The target is a carboxypeptidase regulatory-like domain-containing protein from Planctopirus, possibly a single domain of it, and the binder is a helical miniprotein of 91 residues.

Target sequence: MGCSGASDTPDLGQVTGVITKGTTPVTNATIVFTPEGEKSGAAATGRTNDQGEYSLTYTGGLKGAPVGMSKVKIVIEELSTDESKPVPPPVMYLPEKSAAVISGENVINFDLAGIKPKAE

Starting binder sequence: SARERRRRRLRRRLKRLAVRFLEENPEYSEELRRARSERALDRALRKHFAFMRLDFLFWKYKNGFNYPFSVLQEEDGFVRFMREVVRENFQ

Predicted structure:
Amino acid sequence: MGCSGASDTPDLGQVTGVITKGTTPVTNATIVFTPEGEKSGAAATGRTNDQGEYSLTYTGGLKGAPVGMSKVKIVIEELSTDESKPVPPPVMYLPEKSAAVISGENVINFDLAGIKPKAE
Amino acid sequence: SARERRRRRLRRRLKRLAVRFLEENPEYSEELRRARSERALDRALRKHFAFMRLDFLFWKYKNGFNYPFSVLQEEDGFVRFMREVVRENFQ
């Protein structure tokens, strides 16, 4: 771990939540929080489980996401054990409203039913 | 085996696509080319993992590679794959 100063890690809040499409959990999604005004490109990411639940991990394996506002990107991609068979294209959802992360615990849910996908 | 040969062919095709991806995205490739050690290259790849993987995922599909490659879904697998691409083509 290269360290050039006291700390470059921002304050982190713990983020969990559920991604649904209507009442159906979305179990094959990657979610990315990008801090607004971020100059370095660091992000927090997570993947949904079989219940559509996610938790975020920040760069370097730290739990959480930077405190403040983040833009959110949700990408659905087909998982397959057979790499020789084609899969459908990935689909991106971009919620219009930024997510607010506070110090401590945050529960932030997303419903994709009202969001127009970007697959093109 | 035939399965293994097919998988190797798909991996080679995917590597060629990754080369073109990096050529078209210098914001990623310039930092990777400057890495002077395996440790520095590894750090740069992990720094860019979240966005680069997603950009490449859409890019490869747009360019006709619509097969899953499960190693790309995990950070360690993606980093190993892209390190090979960089070493073989950009250093």

The site has two parts: a face of β-strands bearing V32, T34, T45, K73, V75 and M92, and a long, proline-rich loop running from E77 to P90. The binder lays its third helix across the strands, and the loop after that helix runs alongside the target's loop. All structures and outcomes here come from computer prediction, and none is measured.

## Design 1: Y67F

The binder's Y67 rests against S84, K85 and P86 in the target's long loop, and Y67F removes its hydroxyl. No effect on affinity is expected. F67 touches the same residues, which suggests that the ring does the packing and the hydroxyl adds little. The starting binder remains the best design so far.

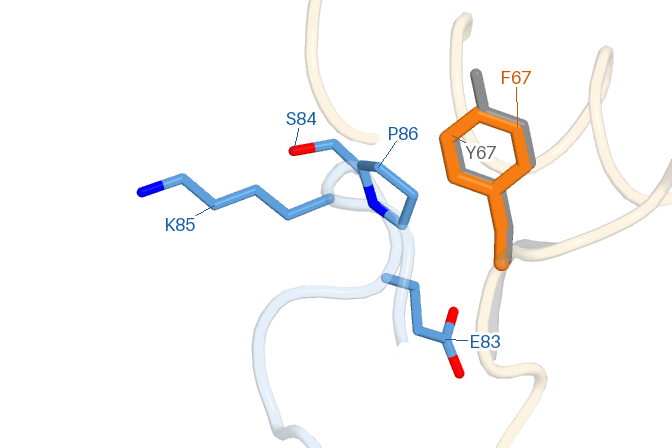
Y67F beside target residues E83 to P86, with the old side chain in gray, the new one in orange and the target in blue. The close-ups each come from a single predicted structure, whose polar contacts are dashed; the text goes by what most predictions agree on, which may be fewer bonds.

## Design 2: A50F+Y67S

A50F enlarges a helix residue that touches the target's T45, while Y67S takes away the ring lying on target S84 to P86. Predicted affinity goes down, and neither swap is kept. F50 still meets T45, but S67 only grazes the loop, and the binder's F51 loses touch with target G41. Loss of the ring is a plausible cause, though the added bulk at position 50 may share the blame.

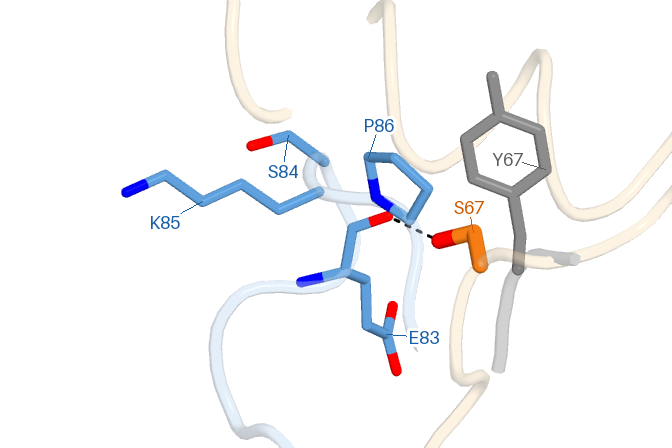
Y67S beside target residues E83, S84, K85 and P86.

## Design 3: L54A+Y67F

L54A shortens the leucine that sits on the target's V75, and Y67F again alters the ring on the long loop. Compared with the starting binder, the pair produces looser predicted binding and is dropped. A54 hardly reaches V75, and a new salt bridge from binder D55 to target K73 does not make up the difference. Since Y67F alone is neutral, the likely cost is the hydrophobic contact lost at position 54.

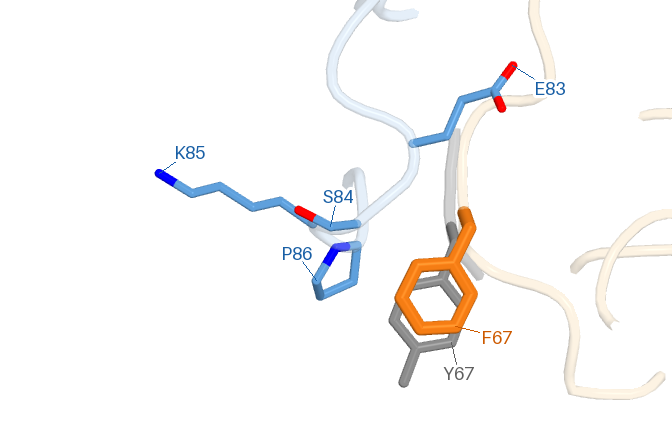
Y67F beside the target's loop segment E83 to P86.

## Design 4: A50E

A50E puts an acid in place of the alanine on the target's T45. With this swap, binding is predicted to be better, and it becomes the best design so far. E50 keeps the T45 contact and forms a salt bridge with target R47, which also gains a hydrogen bond to the backbone of binder Q73. The charge pairing probably helps, especially as R47 starts out near the binder's like-charged R53.

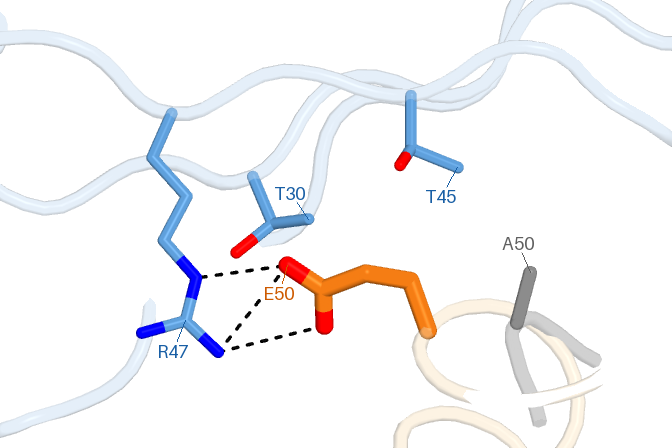
A50E with target residues T30, T45 and R47.

## Design 5: F51M+N66V

The binder's F51 now lies on target V32 and A43, and its N66 makes a backbone-to-backbone hydrogen bond with target V87. In silico, F51M+N66V improves on the affinity of the best design so far and takes its place.

M51 keeps the phenylalanine's contacts. V66 retains the backbone bond and adds packing on target P86, whose ring suits a nonpolar neighbor. The binder's Y61 also gains a hydrogen bond to the V87 backbone, and its E74 pairs with target R47. A closer fit along the loop is a reasonable explanation, but the two swaps cannot be credited separately.

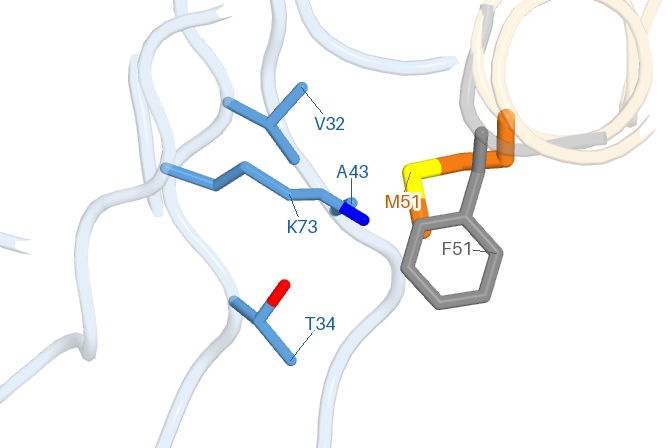
F51M among target residues V32, T34, A43 and K73.

## Design 6: E50A+M51N

E50A gives up the glutamate that touches target T45 and pairs with R47, and M51N makes a polar residue of the methionine on target V32 and A43. Predicted binding after these swaps is stronger, and this is now the best design so far.

N51 hydrogen-bonds to target T34 and K73, while A50 fits against V32 and T45. Elsewhere, binder L54 gains contact with V32, and binder E75 forms a hydrogen bond to target T59. The salt bridges from E50 and E74 to R47 are gone, so they are evidently dispensable here. The amide plausibly suits this polar patch of the strands, although its effect is not isolated.

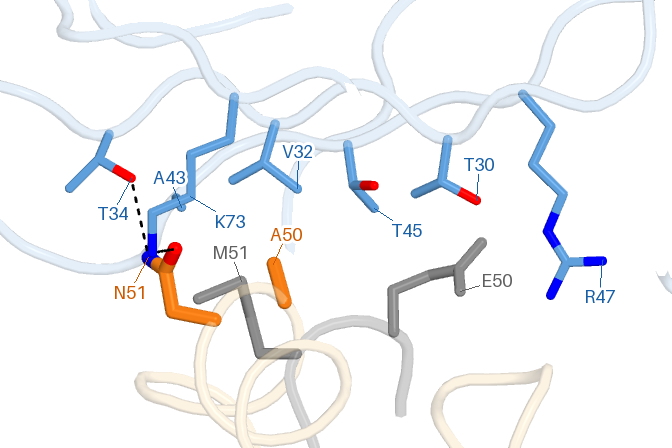
M51N and E50A with target residues V32, T34, T45, R47 and K73.

## Design 7: P68K

The binder's P68 nestles against target S80, E83 and V87, and P68K replaces it with a long, flexible base. The expected effect on affinity is negligible, so proline stays. K68 touches S80 and hydrogen-bonds to its backbone, but leaves E83 and V87. The new bond may simply offset the lost packing.

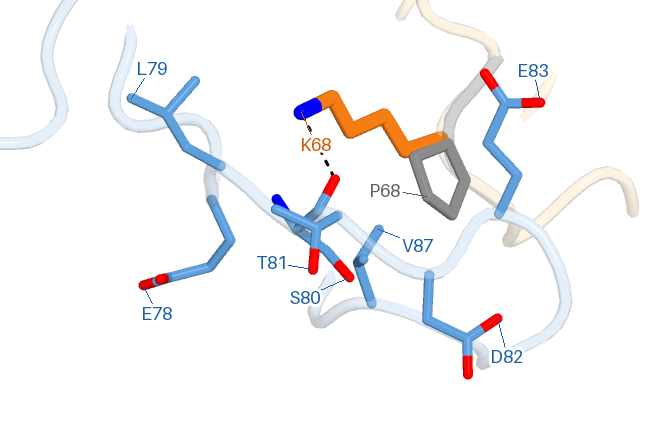
P68K beside target residues S80, D82, E83 and V87.

## Design 8: F58A+Y67H

The binder's F58 spans target V75, P90, V91, M92 and E120, and its Y67 lies on S84 to P86. With F58A+Y67H, predicted affinity falls, and the pair is set aside. H67 preserves the tyrosine's contacts and adds E83, whereas A58 barely reaches P90. Uncovering the largely hydrophobic patch beneath position 58 is the likelier cause.

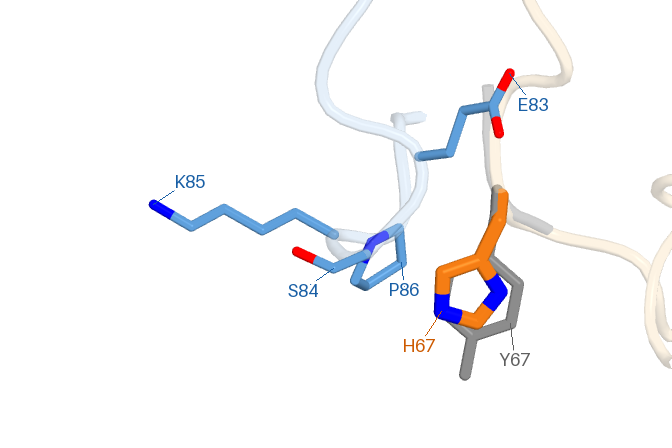
Y67H beside target residues E83, S84, K85 and P86.

## Design 9: R46P+Y61I

The binder's R46 only brushes target A42 and T59. Its Y61 lies along target P88, P89 and P90 and hydrogen-bonds to the V87 backbone. Against the best design so far, R46P+Y61I produces far looser predicted binding and is discarded.

I61 loses the hydrogen bond and scarcely meets the prolines, which generally pack well against aromatic rings. P46 makes almost no contact, but a proline can distort the helix, and binder E75 also lets go of T59. Either swap, or both, could account for so large a loss.

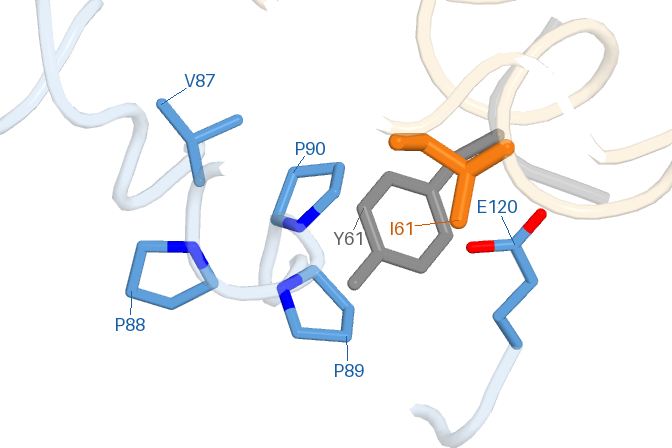
Y61I beside target residues V87, P88, P89 and P90.

## Design 10: E75N

In the binder's fourth helix, E75 packs against target T59 and hydrogen-bonds to it. If E75N is made, binding is predicted to be poorer, so glutamate is retained. N75 has no lasting contact with the target. The shorter, neutral side chain probably cannot reach the threonine hydroxyl, for which a carboxylate is a good partner.

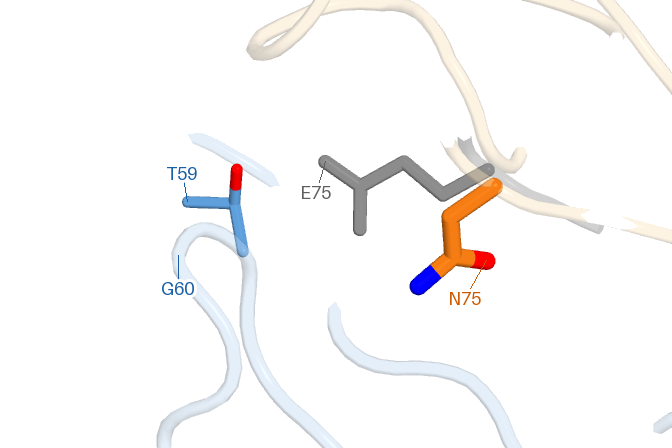
E75N near target residues T59 and G60.

## Design 11: L54I+D55E

L54I reshapes the leucine on target V32 and V75, and D55E lengthens an acid at the edge of contact with target K73. The variant's computed affinity is on par with the best design so far, which stands. I54 holds V75 but loses V32, and E55 remains marginal. Covering V75 may be what matters most at position 54.

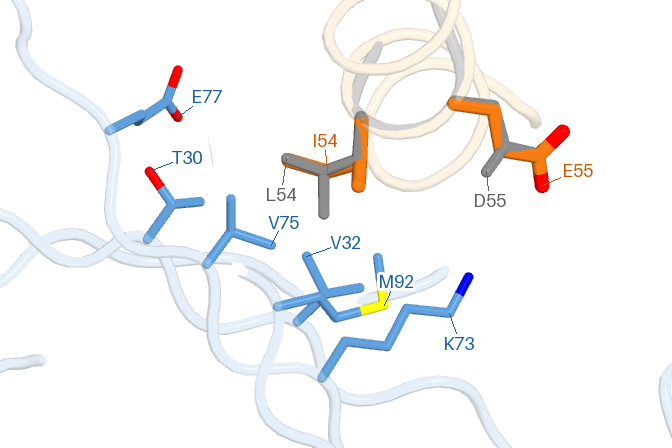
L54I and D55E with target residues V32, K73 and V75.

## Design 12: L54V+Q73K

L54V trims the same leucine on target V32 and V75, while Q73K changes a binder loop residue that touches target L79. Predicted binding is about the same, and neither swap is carried forward. V54 still packs on V75, and the new lysine leaves L79 and only skims target R47. Valine thus appears large enough for a job that alanine does poorly, and the L79 contact seems minor.

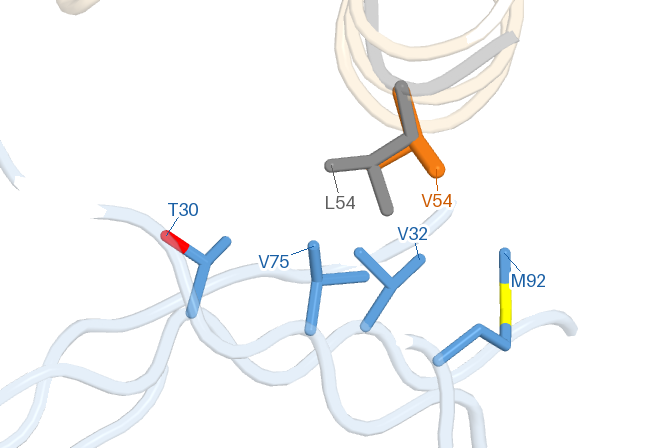
L54V with target residues T30, V32, V75 and M92.

## Design 13: L32F+N51D

L32F alters a residue in the binder's second helix that has no steady target contact. N51D charges the side chain that bonds to target T34 and K73. Little effect on affinity is expected, and the best design so far is unchanged. F32 stays clear of the target, while D51 keeps the T34 hydrogen bond and forms a salt bridge with K73. Amide and acid seem able to serve the same partners here.

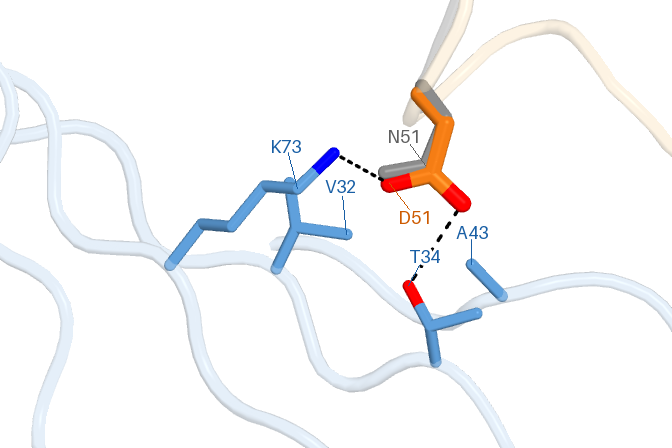
N51D among target residues V32, T34, A43 and K73.

## Design 14: N51D+R53L

N51D again changes the partner of target T34 and K73, this time with R53L, which removes the binder's salt bridge to target E77. Predicted affinity drops sharply, and the pair is not kept. L53 makes no steady contact, and D51 now barely meets T34 and loses K73. Because N51D is tolerated in design 13, suspicion falls on the missing arginine, whose bridge may also hold the helix in position for residue 51.

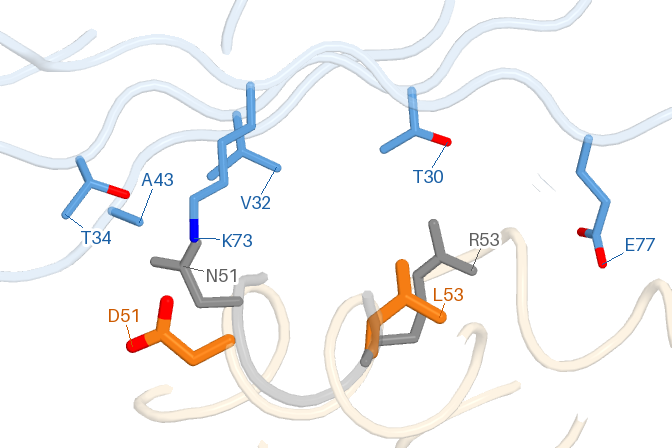
N51D and R53L with target residues T34, K73 and E77.

## Design 15: A50L+F58M

A50L enlarges the alanine on target V32 and T45, and F58M replaces the ring that covers target V75, P90 to M92 and E120. Together they produce predicted binding equivalent to the best design so far, which is retained. L50 extends onto target A43 and A44, and M58 keeps P90, V91 and M92. Methionine seems to cover enough of the patch, though gains at position 50 could mask a loss.

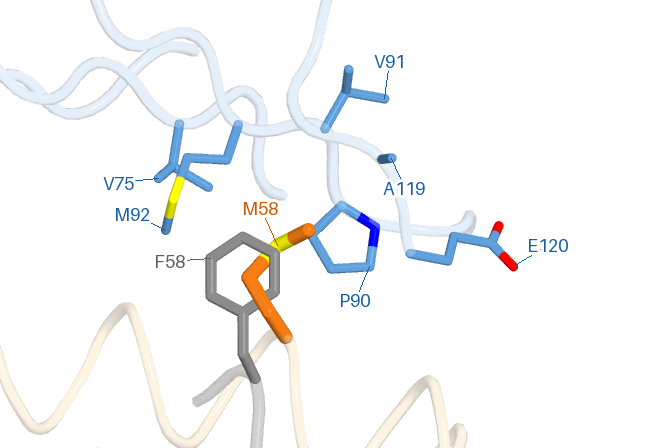
F58M with target residues V75, P90, V91, M92 and E120.

## Design 16: K47R+F58T

The binder's K47 lightly touches target S40 to A43, and its F58 fills the patch around V75, P90 and M92. With K47R+F58T, binding is likely to be poorer by prediction, and both swaps are left behind. The new arginine packs on target A42, but T58 reaches only P90. As with alanine, a small side chain at position 58 probably leaves too much nonpolar surface uncovered.

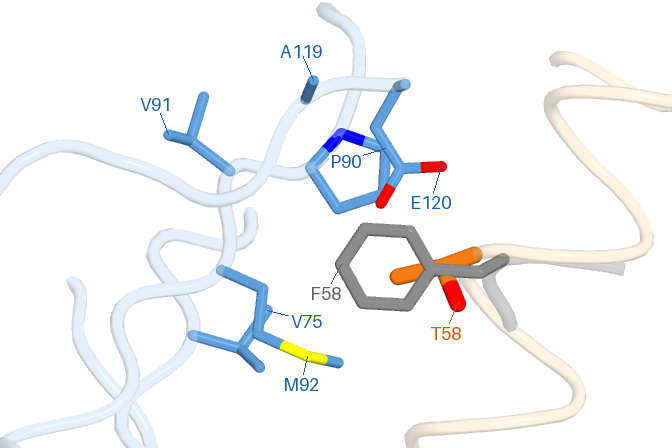
F58T with target residues V75, P90, V91 and M92.

## Design 17: A50L+F58L

A50L again replaces the alanine on target V32 and T45, while F58L puts leucine over the patch around P90 and M92. In silico, affinity is level with the best design so far, and the swaps are not adopted. L50 again adds A43 and A44, and L58 holds P90 and M92. Both tolerated replacements at position 58 reach M92 and both poorer ones miss it, which points to size and hydrophobicity, although the tolerated ones each come with A50L.

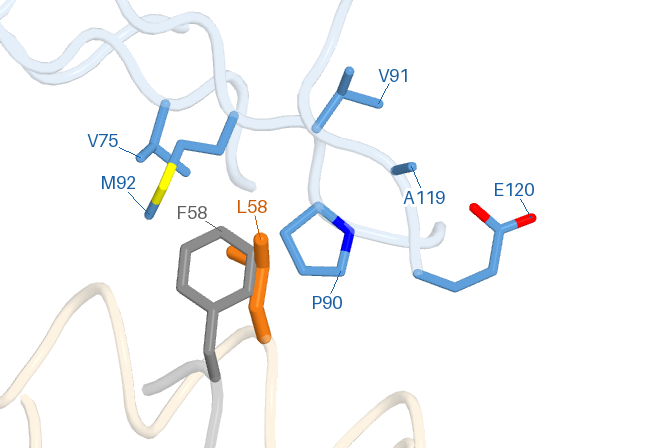
F58L with target residues V75, P90, V91 and M92.

## What the target wants

The best design overall is design 6, which differs from the start by F51N+N66V. Its predicted binding is far better than the starting binder's, and its interface is modelled with confidence.

Final binder sequence: SARERRRRRLRRRLKRLAVRFLEENPEYSEELRRARSERALDRALRKHFANMRLDFLFWKYKNGFVYPFSVLQEEDGFVRFMREVVRENFQ

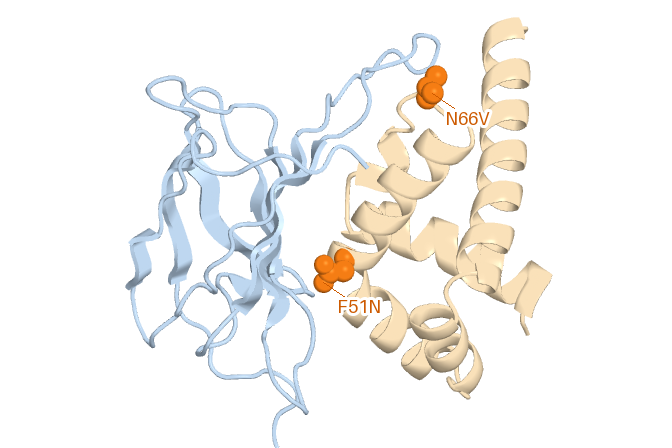
The final complex, with the target in pale blue, the binder in pale orange and the side chains changed from the start as orange spheres.

On the strands, the predictions favor a hydrophobic center with polar partners around it. Binder position 54 needs an aliphatic side chain, valine or larger, on target V75, and position 58 needs a large nonpolar one that reaches P90 and M92. Around these, the favored residues are asparagine or aspartate at 51 for target T34 and K73, arginine at 53 for E77, and glutamate at 75 for T59. Position 50 is more permissive, with alanine, glutamate and leucine each suiting some context.

Along the target's long loop, the predictions favor tyrosine at binder position 61 against the prolines, valine at 66 beside P86 with its backbone bonded to V87, and an aromatic ring at 67. They weigh against small residues at 54, 58 and 67, a shorter neutral residue at 75, loss of the arginine at 53, and a proline at 46 combined with loss of the ring at 61. Most of these preferences are inferred from paired swaps, so they are less certain than those tested singly.